Engineer: The target is an HNH endonuclease signature motif containing protein from Rhodococcus, and the chain shown may be one domain of it.

Target sequence: MTLQKRIRPGANEADRLVSGTIIDRTFKTCTSCRVVKCLVEFAVDRSKPTGFRPVCALCRADYDLERRRAEPHHAWEADYRRRCRARSLLPVVRSFTRDELVEVHGDHCVDCGGPWDQLDHRIPVAAGGTHDLDNCRPICQPCNSRKLFESDRPRIAKFRAGQVCPRAVTS

Starting binder, the first current lead: SEEERMFRRYAREIAKDLGKELSEEQIDEIVEQVMEAKRKYPFINNVSYILDLMWDIIENGFNPEDYFEE

In silico complex, binder last:
Amino acid sequence: MTLQKRIRPGANEADRLVSGTIIDRTFKTCTSCRVVKCLVEFAVDRSKPTGFRPVCALCRADYDLERRRAEPHHAWEADYRRRCRARSLLPVVRSFTRDELVEVHGDHCVDCGGPWDQLDHRIPVAAGGTHDLDNCRPICQPCNSRKLFESDRPRIAKFRAGQVCPRAVTS
Amino acid sequence: SEEERMFRRYAREIAKDLGKELSEEQIDEIVEQVMEAKRKYPFINNVSYILDLMWDIIENGFNPEDYFEE
Repeated sequence: MTLQKRIRPGANEADRLVSGTIIDRTFKTCTSCRVVKCLVEFAVDRSKPTGFRPVCALCRADYDLERRRAEPHHAWEADYRRRCRARSLLPVVRSFTRDELVEVHGDHCVDCGGPWDQLDHRIPVAAGGTHDLDNCRPICQPCNSRKLFESDRPRIAKFRAGQVCPRAVTS
Repeated sequence: SEEERMFRRYAREIAKDLGKELSEEQIDEIVEQVMEAKRKYPFINNVSYILDLMWDIIENGFNPEDYFEE
């Protein structure tokens, strides 16, 4: 196993506990729904004594979906910052509201004119795209998927090839 | 499924872009990880999150569970 790394999640301490623990046979109680569930139903959280979030993934997803519906522009910005953090990119944010996005681009997918359900970063986040009205547009999933395949993937590859690796992975 | 097939296509194209050789077993593992993350976080309907996640797994062996932490 010398030249090709296995494509597996990282091996930091929390990942090793999950990997070394039989998580499909270990249980905890979700503090929200009060149902006893396997650890596979909980997200990893290294800040917690157990190494796992106290609320199960389904309850967390329900809460997240409710907040995304109520305050979509806050959720979009939080998602952008998360995506930047995962790539060790410094975020560039000029906050805007949903109404401001619609005022600039219309209340429809910019590519097909139909309903939309996603925020598009014209220059993708992984390629250093900014979070502002200059770079953000409403888009539907089919049009977004086409953009990813035709445009974003090669742009991301070119950007990352010119970037200093944020951290060398030695193992 | 059609979604699973799409994710396999994404993985192969990312590997090509990165100049990496992935076995079918490695591709299966990556797709399985992504499908599991999607089940846990059904709000990740934005396909660019899927692309970002796959890229980080293939390039750096990133743990998908950490990707969606707050």

Nothing here has been measured in a lab: the structures are computed, and each effect is called from a structure prediction model's score for the interface. The first variant carries two mutations, Leu22 to Gln and Tyr41 to Ala, both in binder loops. How does it fare?

Analyst: It comes out behind the current lead in the prediction, so neither mutation is kept. Leu22 has no lasting contact with the target, while Tyr41 rests against the target's Ala43. The variant's placement is too uncertain to read new contacts. Swapping a large aromatic ring for a methyl group probably costs contact area, but the two changes were not separated.

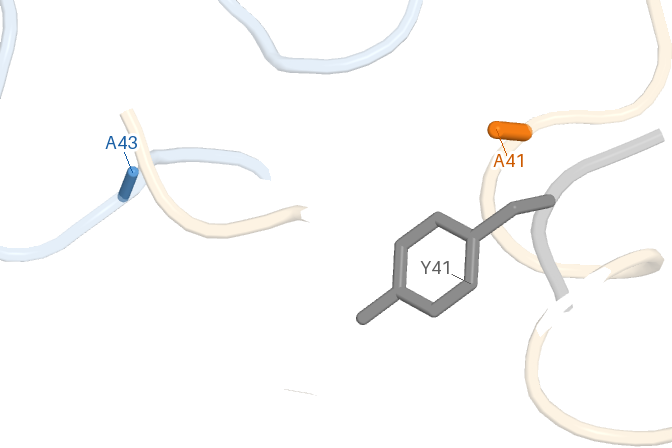
Tyr41 to Ala near the target's Ala43, with the old side chain in gray, the new one in orange and target residues in blue. In every panel, a dashed line is a polar contact in that particular model; some don't hold up in repeat predictions, and the text doesn't count them.

Engineer: Next, Glu65 to Trp and Glu69 to Ser, together in the C-terminal loop.

Analyst: Predicted binding is weaker, and the current lead stands. Before the change, Glu65 lies against the target's Val44, and Glu69 sits near Asp45, a like charge that ought to be unfavorable. The variant gives no reliable pose. Perhaps losing two negative charges hurts beside a target surface rich in arginine, though the contacts can't confirm it.

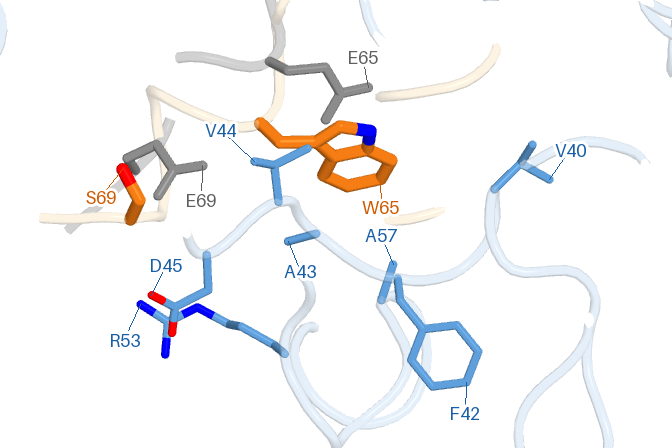
Glu65 to Trp and Glu69 to Ser, with target residues including Val44, Asp45 and Arg53.

Engineer: What about a single mutation in helix 3, Asp56 to Gln?

Analyst: This one scores below the current lead and is dropped. Asp56 forms a salt bridge with the target's Arg87; Gln56 only grazes Ala86 and Arg87. The likely reason is charge, since Gln is polar but neutral and can't replace the salt bridge. The binder also moves: Tyr67 picks up packing against Arg82, while Ser48 loses its hydrogen bond to Arg83.

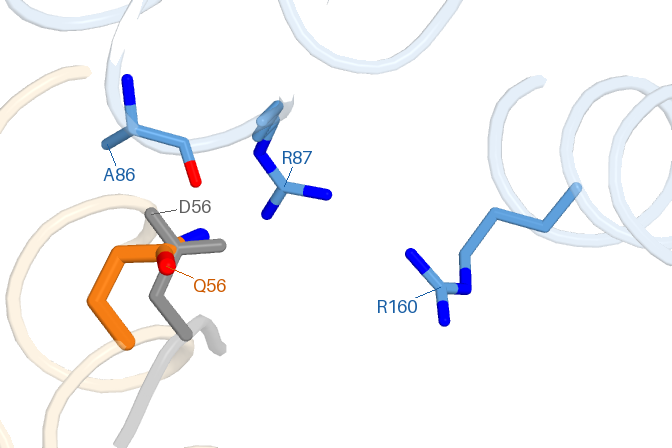
Asp56 to Gln beside the target's Ala86 and Arg87.

Engineer: And Phe62 to Glu, in the loop after helix 3?

Analyst: Behind again in the prediction, so Phe62 stays for now. It makes no lasting contact with the target in the current lead, and the variant's pose is not trustworthy. The contacts therefore offer no explanation.

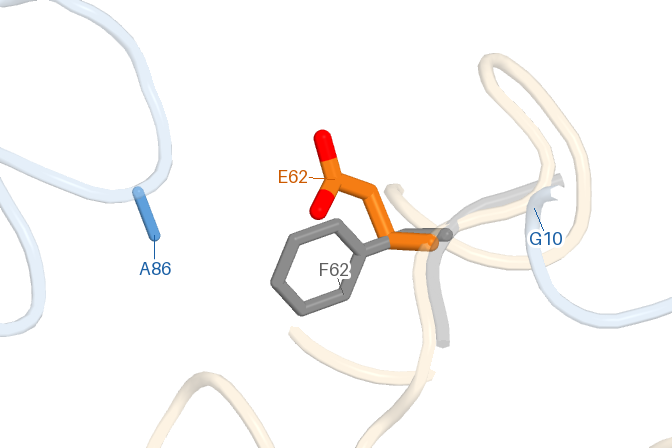
Phe62 to Glu, the variant laid onto the earlier design's pose, with the target's Gly10 and Ala86.

Engineer: Now a pair in helix 2: Gln26 to Lys and Glu36 to Arg.

Analyst: The pair weakens predicted binding and isn't adopted. Position 26 has no stable target contact before or after, and Glu36 gives up only a light touch on Val40. The larger losses are indirect: as the binder moves, Lys40 leaves Ala57 and Phe43 leaves Asp64. Adding positive charge to a binder that faces many arginines may be unhelpful, but neither mutation was tested alone.

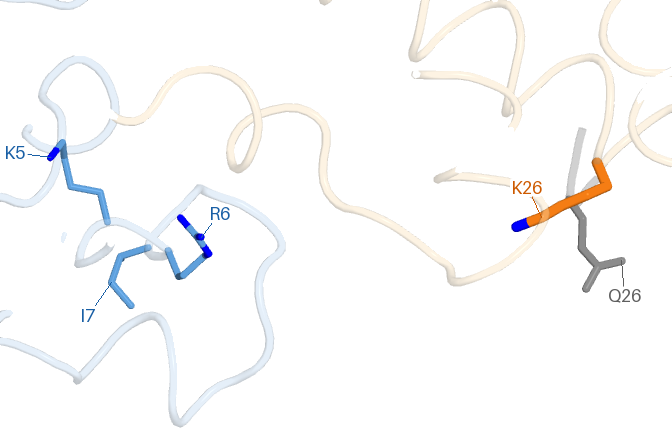
Gln26 to Lys, shown with the target's Lys5, Arg6 and Ile7.

Engineer: Leu51 to Phe, in the middle of helix 3?

Analyst: Predicted binding is far stronger, and Phe51 goes into the new current lead. Leu51 packs against the target's Leu148; Phe51 keeps that contact and adds Arg153. The bigger aromatic side chain probably covers more of this partly greasy patch. Nearby, Tyr10 gains a hydrogen bond to Ser145, Glu13 settles against Phe149, and Val47's backbone bonds to Gln118, although Val47 loses its packing on Leu148.

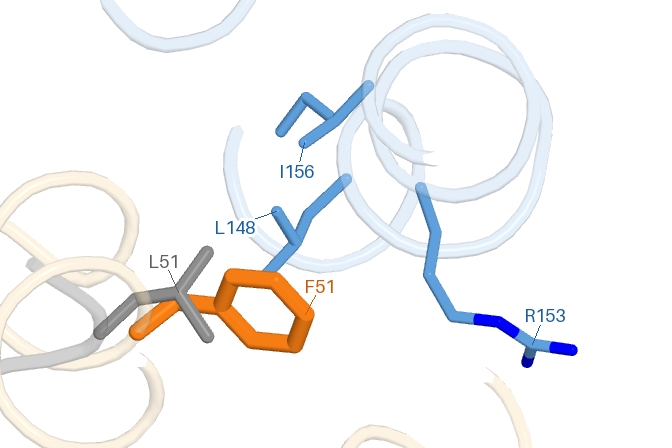
Leu51 to Phe with the target's Leu148, Arg153 and Ile156.

Engineer: On that lead, Asp66 to Glu in the C-terminal loop.

Analyst: No real change: the variant scores level with the current lead, which keeps Asp66. Neither side chain holds a lasting target contact here, though the binder's placement moves somewhat. Both residues are acidic, so a small effect is unsurprising.

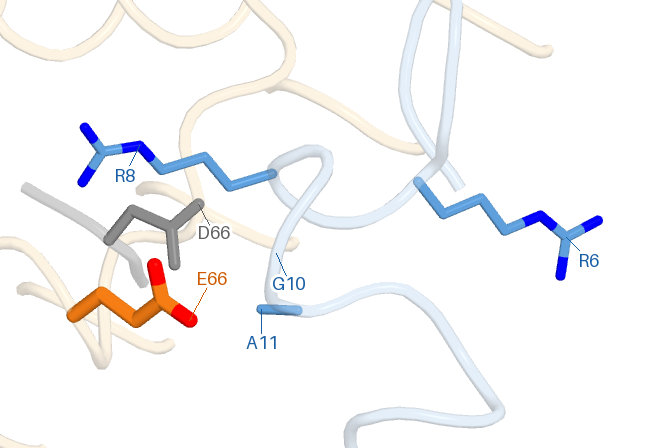
Asp66 to Glu, shown with the target's Arg6, Arg8, Gly10 and Ala11.

Engineer: The same Asp66 to Glu, now joined by Tyr49 to Met in helix 3?

Analyst: That combination falls behind in the prediction, and neither mutation is carried forward. Tyr49 packs on Asp79 and Arg83 and hydrogen-bonds to Arg82. Met49 keeps the packing but not the hydrogen bond, and Tyr67 also loses contact with Arg82. Since Asp66 to Glu alone was neutral on this lead, the drop points to Met49, perhaps because its side chain is less suited to a polar, charged patch.

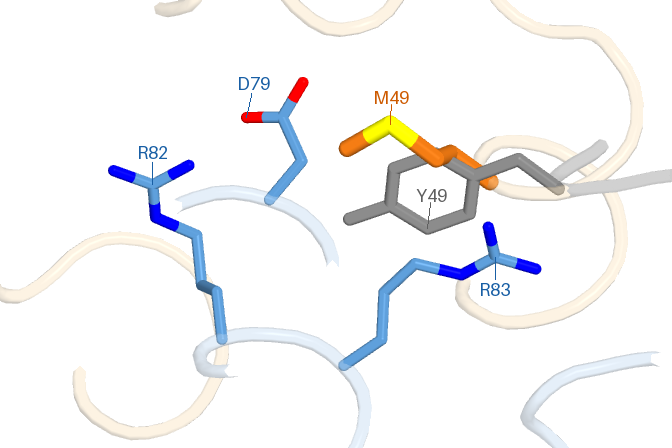
Tyr49 to Met with the target's Asp79, Arg82 and Arg83.

Engineer: Val47 to Met with Tyr49 to Arg, both in helix 3?

Analyst: Much weaker predicted binding, so both are rejected. Met47 keeps its backbone hydrogen bond to Gln118 and its packing on Gln141, but loses Asn144 and Ser145. Arg49 gains a salt bridge with Asp79, yet sits close to Arg82 and Arg83, where repulsion between like charges is a plausible cost. Tyr10 also loses its hydrogen bond to Ser145 and its packing on Leu148. How much each mutation contributes is unknown.

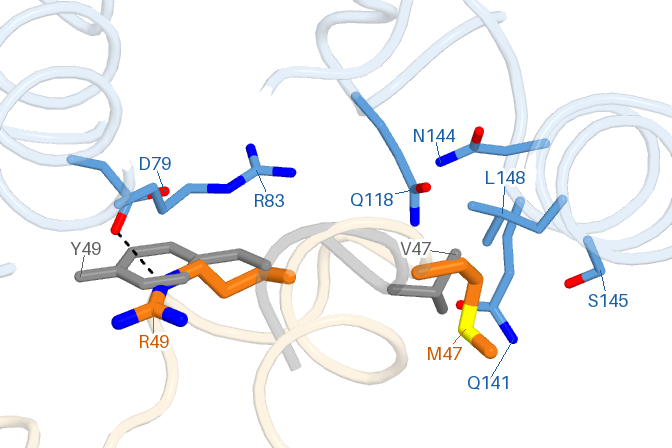
Val47 to Met and Tyr49 to Arg, with target residues including Asp79, Arg83, Gln141 and Leu148.

Engineer: Then Met6 to Leu plus Tyr10 to Phe, on helix 1.

Analyst: The pair comes out about even with the current lead, which is left unchanged. Leu6 packs on the target's Phe149, where Met6 only brushed Gln141. Phe10 still covers Leu148 and Phe149 but loses the hydrogen bond to Ser145. The retained aromatic ring may matter more than that bond, though a gain at position 6 could be masking a loss.

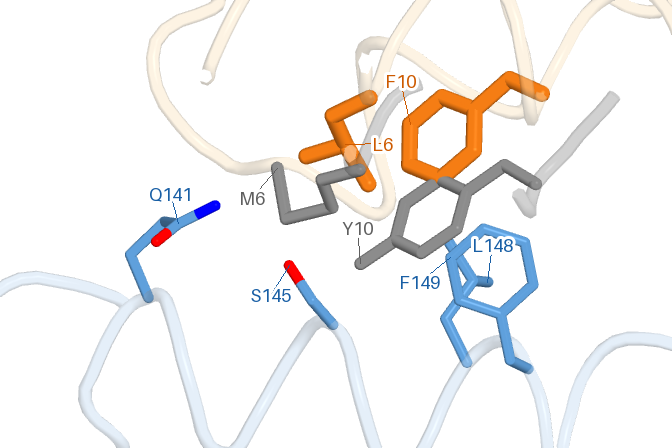
Met6 to Leu and Tyr10 to Phe near the target's Gln141, Ser145, Leu148 and Phe149.

Engineer: Asp17 to Thr in helix 1, again alongside Asp66 to Glu?

Analyst: This variant comes out ahead, and both mutations enter the current lead. Asp17 makes a salt bridge with the target's Arg153; Thr17 replaces it with a hydrogen bond and packing on the same residue. Val47 regains Leu148, while Glu13 loses Arg153 and Tyr67 loses Arg82. Asp66 to Glu was neutral alone on the same lead, so Thr17 is the likelier source of the gain. Why it should beat a salt bridge isn't clear from the contacts.

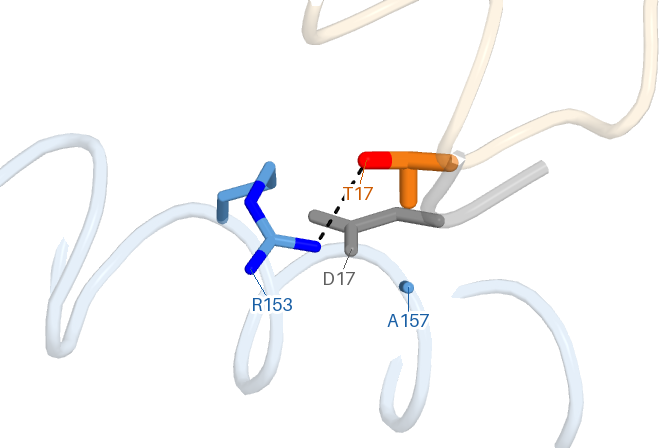
Asp17 to Thr with the target's Arg153 and Ala157.

Engineer: Met6 to Leu by itself, on the updated lead?

Analyst: Predicted binding is essentially unchanged, and Met6 remains. Leu6 lightly meets Gln141, Ser145 and Phe149, where Met6 reaches only Gln141. Glu66 also gains a salt bridge with Arg46. Exchanging one greasy side chain for another at the edge of the contact seems to matter little.

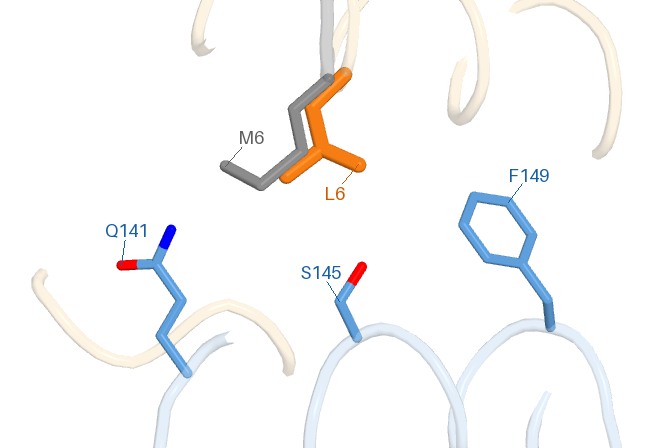
Met6 to Leu with the target's Gln141, Ser145 and Phe149.

Engineer: Back to position 49: Tyr49 to Asn?

Analyst: It scores below the current lead, so Tyr49 stays. Asn49 hydrogen-bonds to Asp79 and still packs on Arg83, but loses the packing on Asp79 and the hydrogen bond to Arg82. Tyr67 gains a hydrogen bond to Arg87, evidently without making up the difference. Asn's smaller surface is one possible reason.

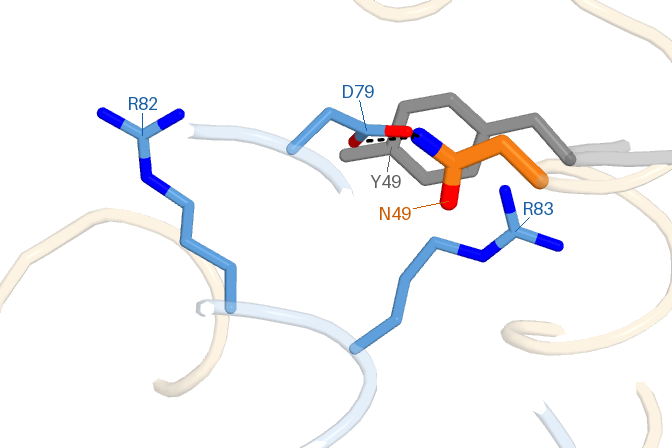
Tyr49 to Asn with the target's Asp79, Arg82 and Arg83.

Engineer: Glu13 to Arg in helix 1, together with Tyr67 to Val near the C-terminus?

Analyst: Predicted binding drops sharply, and both are discarded. In the current lead, Glu13 packs on the target's Phe149 and Tyr67 on Ala86. The variant has no dependable pose, so its contacts can't be compared. Reversing a charge near target arginines and shrinking an aromatic side chain could each do harm; the test doesn't say which dominates.

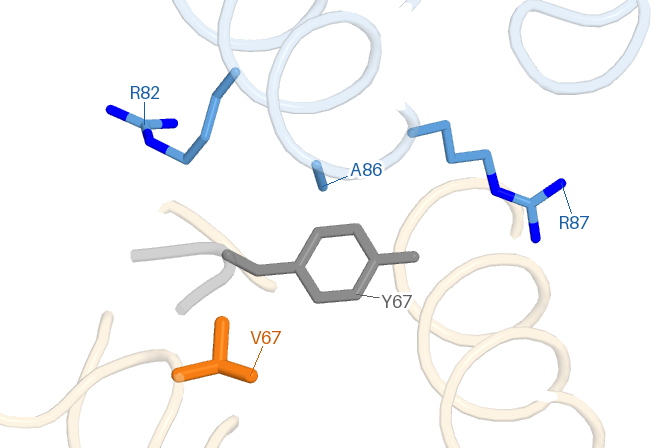
Tyr67 to Val, the variant laid onto the earlier design's pose, with the target's Arg82, Ala86 and Arg87.

Engineer: Tyr10 to Phe and Lys40 to Glu?

Analyst: Behind the current lead in the prediction, and not kept. The Lys40 side chain hydrogen-bonds to the backbone of the target's Val40 and packs on Ala57; Glu40 merely skims Ala43. Phe10 keeps Phe149 but loses Leu148 and the bond to Ser145. Glu40's opposite charge may not suit the site Lys40 used. Because Phe10 was tolerated in an earlier pair, suspicion leans toward position 40, without proof.

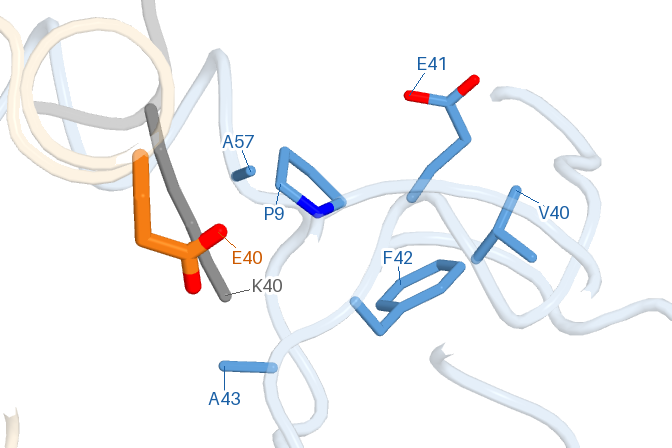
Lys40 to Glu with target residues including Val40, Phe42, Ala43 and Ala57.

Engineer: Position 49 once more, with Tyr49 to Thr?

Analyst: Here the prediction shows no meaningful difference, so the current lead keeps Tyr49. Thr49 loses the hydrogen bond to Arg82 but makes others to Asp79 and Arg83, and packs on both. Being small, polar and uncharged, it seems able to satisfy this patch in its own way. The binder shifts too: Phe43 and Tyr67 reach Arg82, while Glu70 loses its salt bridge with Arg53.

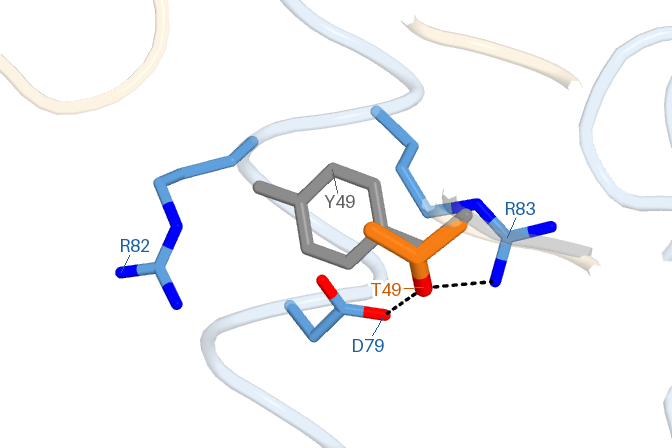
Tyr49 to Thr with the target's Asp79, Arg82 and Arg83.

Engineer: Phe43 to His, combined with Phe62 to Glu?

Analyst: Predicted binding is stronger, and both mutations join the current lead. Phe43 packs on the target's Asp64 and Arg68; His43 packs on Arg82 instead. At position 62, a faint contact with Ala86 becomes a faint one with Arg6. As the binder resettles, Pro42 packs on Asp64, and Glu66 on Arg85 and Ala86. Phe62 to Glu alone fell behind on the starting design, but the background differs now, so the gain can't be assigned to either mutation.

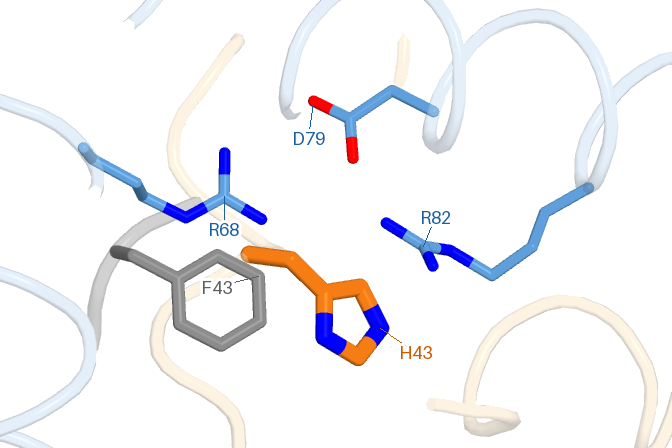
Phe43 to His, the old binder laid onto the new pose, with the target's Arg68, Asp79 and Arg82.

Engineer: And Tyr49 to His on this lead?

Analyst: It comes out behind, leaving the current lead as it was. His49 still packs on Asp79 and Arg83 but makes no hydrogen bond to Arg82. Contacts in the 40–42 stretch suffer as well: Lys40 loses its bond to Val40's backbone, Tyr41 its packing on Ala43, and Pro42 its packing on Asp64. Asp52 gains packing on Arg87. The smaller ring may fill the site less well.

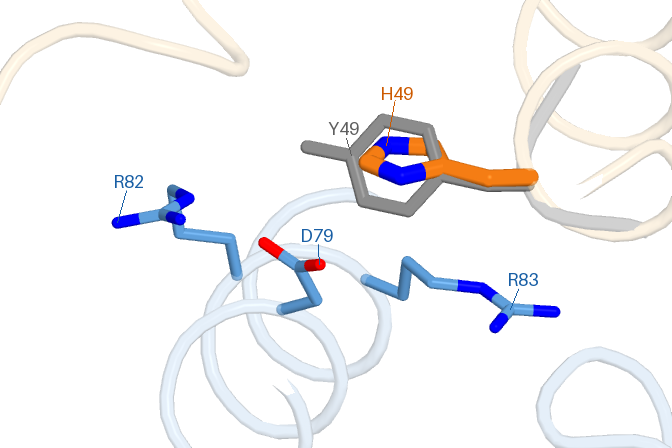
Tyr49 to His with the target's Asp79, Arg82 and Arg83.

Engineer: Which design finishes best, and what does it contain?

Analyst: The best is the current lead just defended, with Asp17 to Thr, Phe43 to His, Leu51 to Phe, Phe62 to Glu and Asp66 to Glu. Its predicted binding is far stronger than the starting design's.

Final binder sequence: SEEERMFRRYAREIAKTLGKELSEEQIDEIVEQVMEAKRKYPHINNVSYIFDLMWDIIENGENPEEYFEE

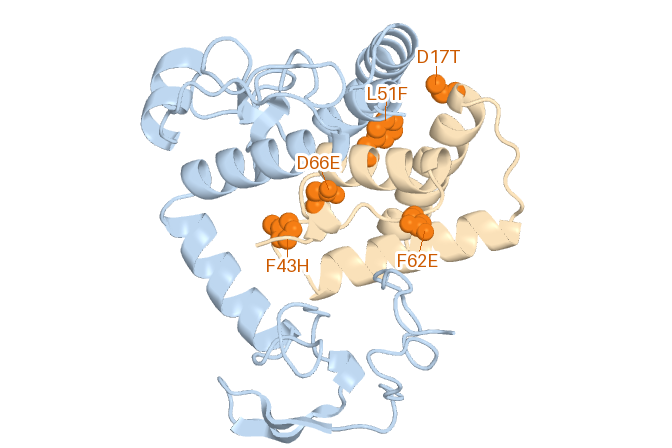
The whole final complex, target in pale blue and binder in pale orange, with the side chains that differ from the start as orange spheres.

Engineer: What does this target want from a binder?

Analyst: The predictions favor an aromatic, greasy center ringed by acids. Phe51 is the clearest lesson, a large gain from a single mutation, and it packs on the target's Leu148, Arg153 and Ile156. Tyr10 and Trp55 add aromatic surface nearby; Phe may serve at position 10, while Trp55 was never varied.

Around that center, the target's arginines call for negative charge. Asp56 pairs with Arg87, and its neutral replacement did worse. Asp52 and Glu59 make similar salt bridges but went untested. The predictions also favor keeping Glu13, Glu65 and Glu69, though those warnings come from paired mutations. More acid isn't always better: Thr17 appears to beat Asp against Arg153.

Position 49 needs a side chain that suits both Asp79 and the neighboring arginines. Tyr and Thr score alike; Met, Asn and His fall behind, and Arg belonged to a pair that did much worse. In the 40–43 stretch, Lys40 and Tyr41 look worth keeping, and His43 works alongside Glu62, all with the doubt that comes from joint changes. Above all, avoid placing positive charge beside the target's arginines without a strong reason.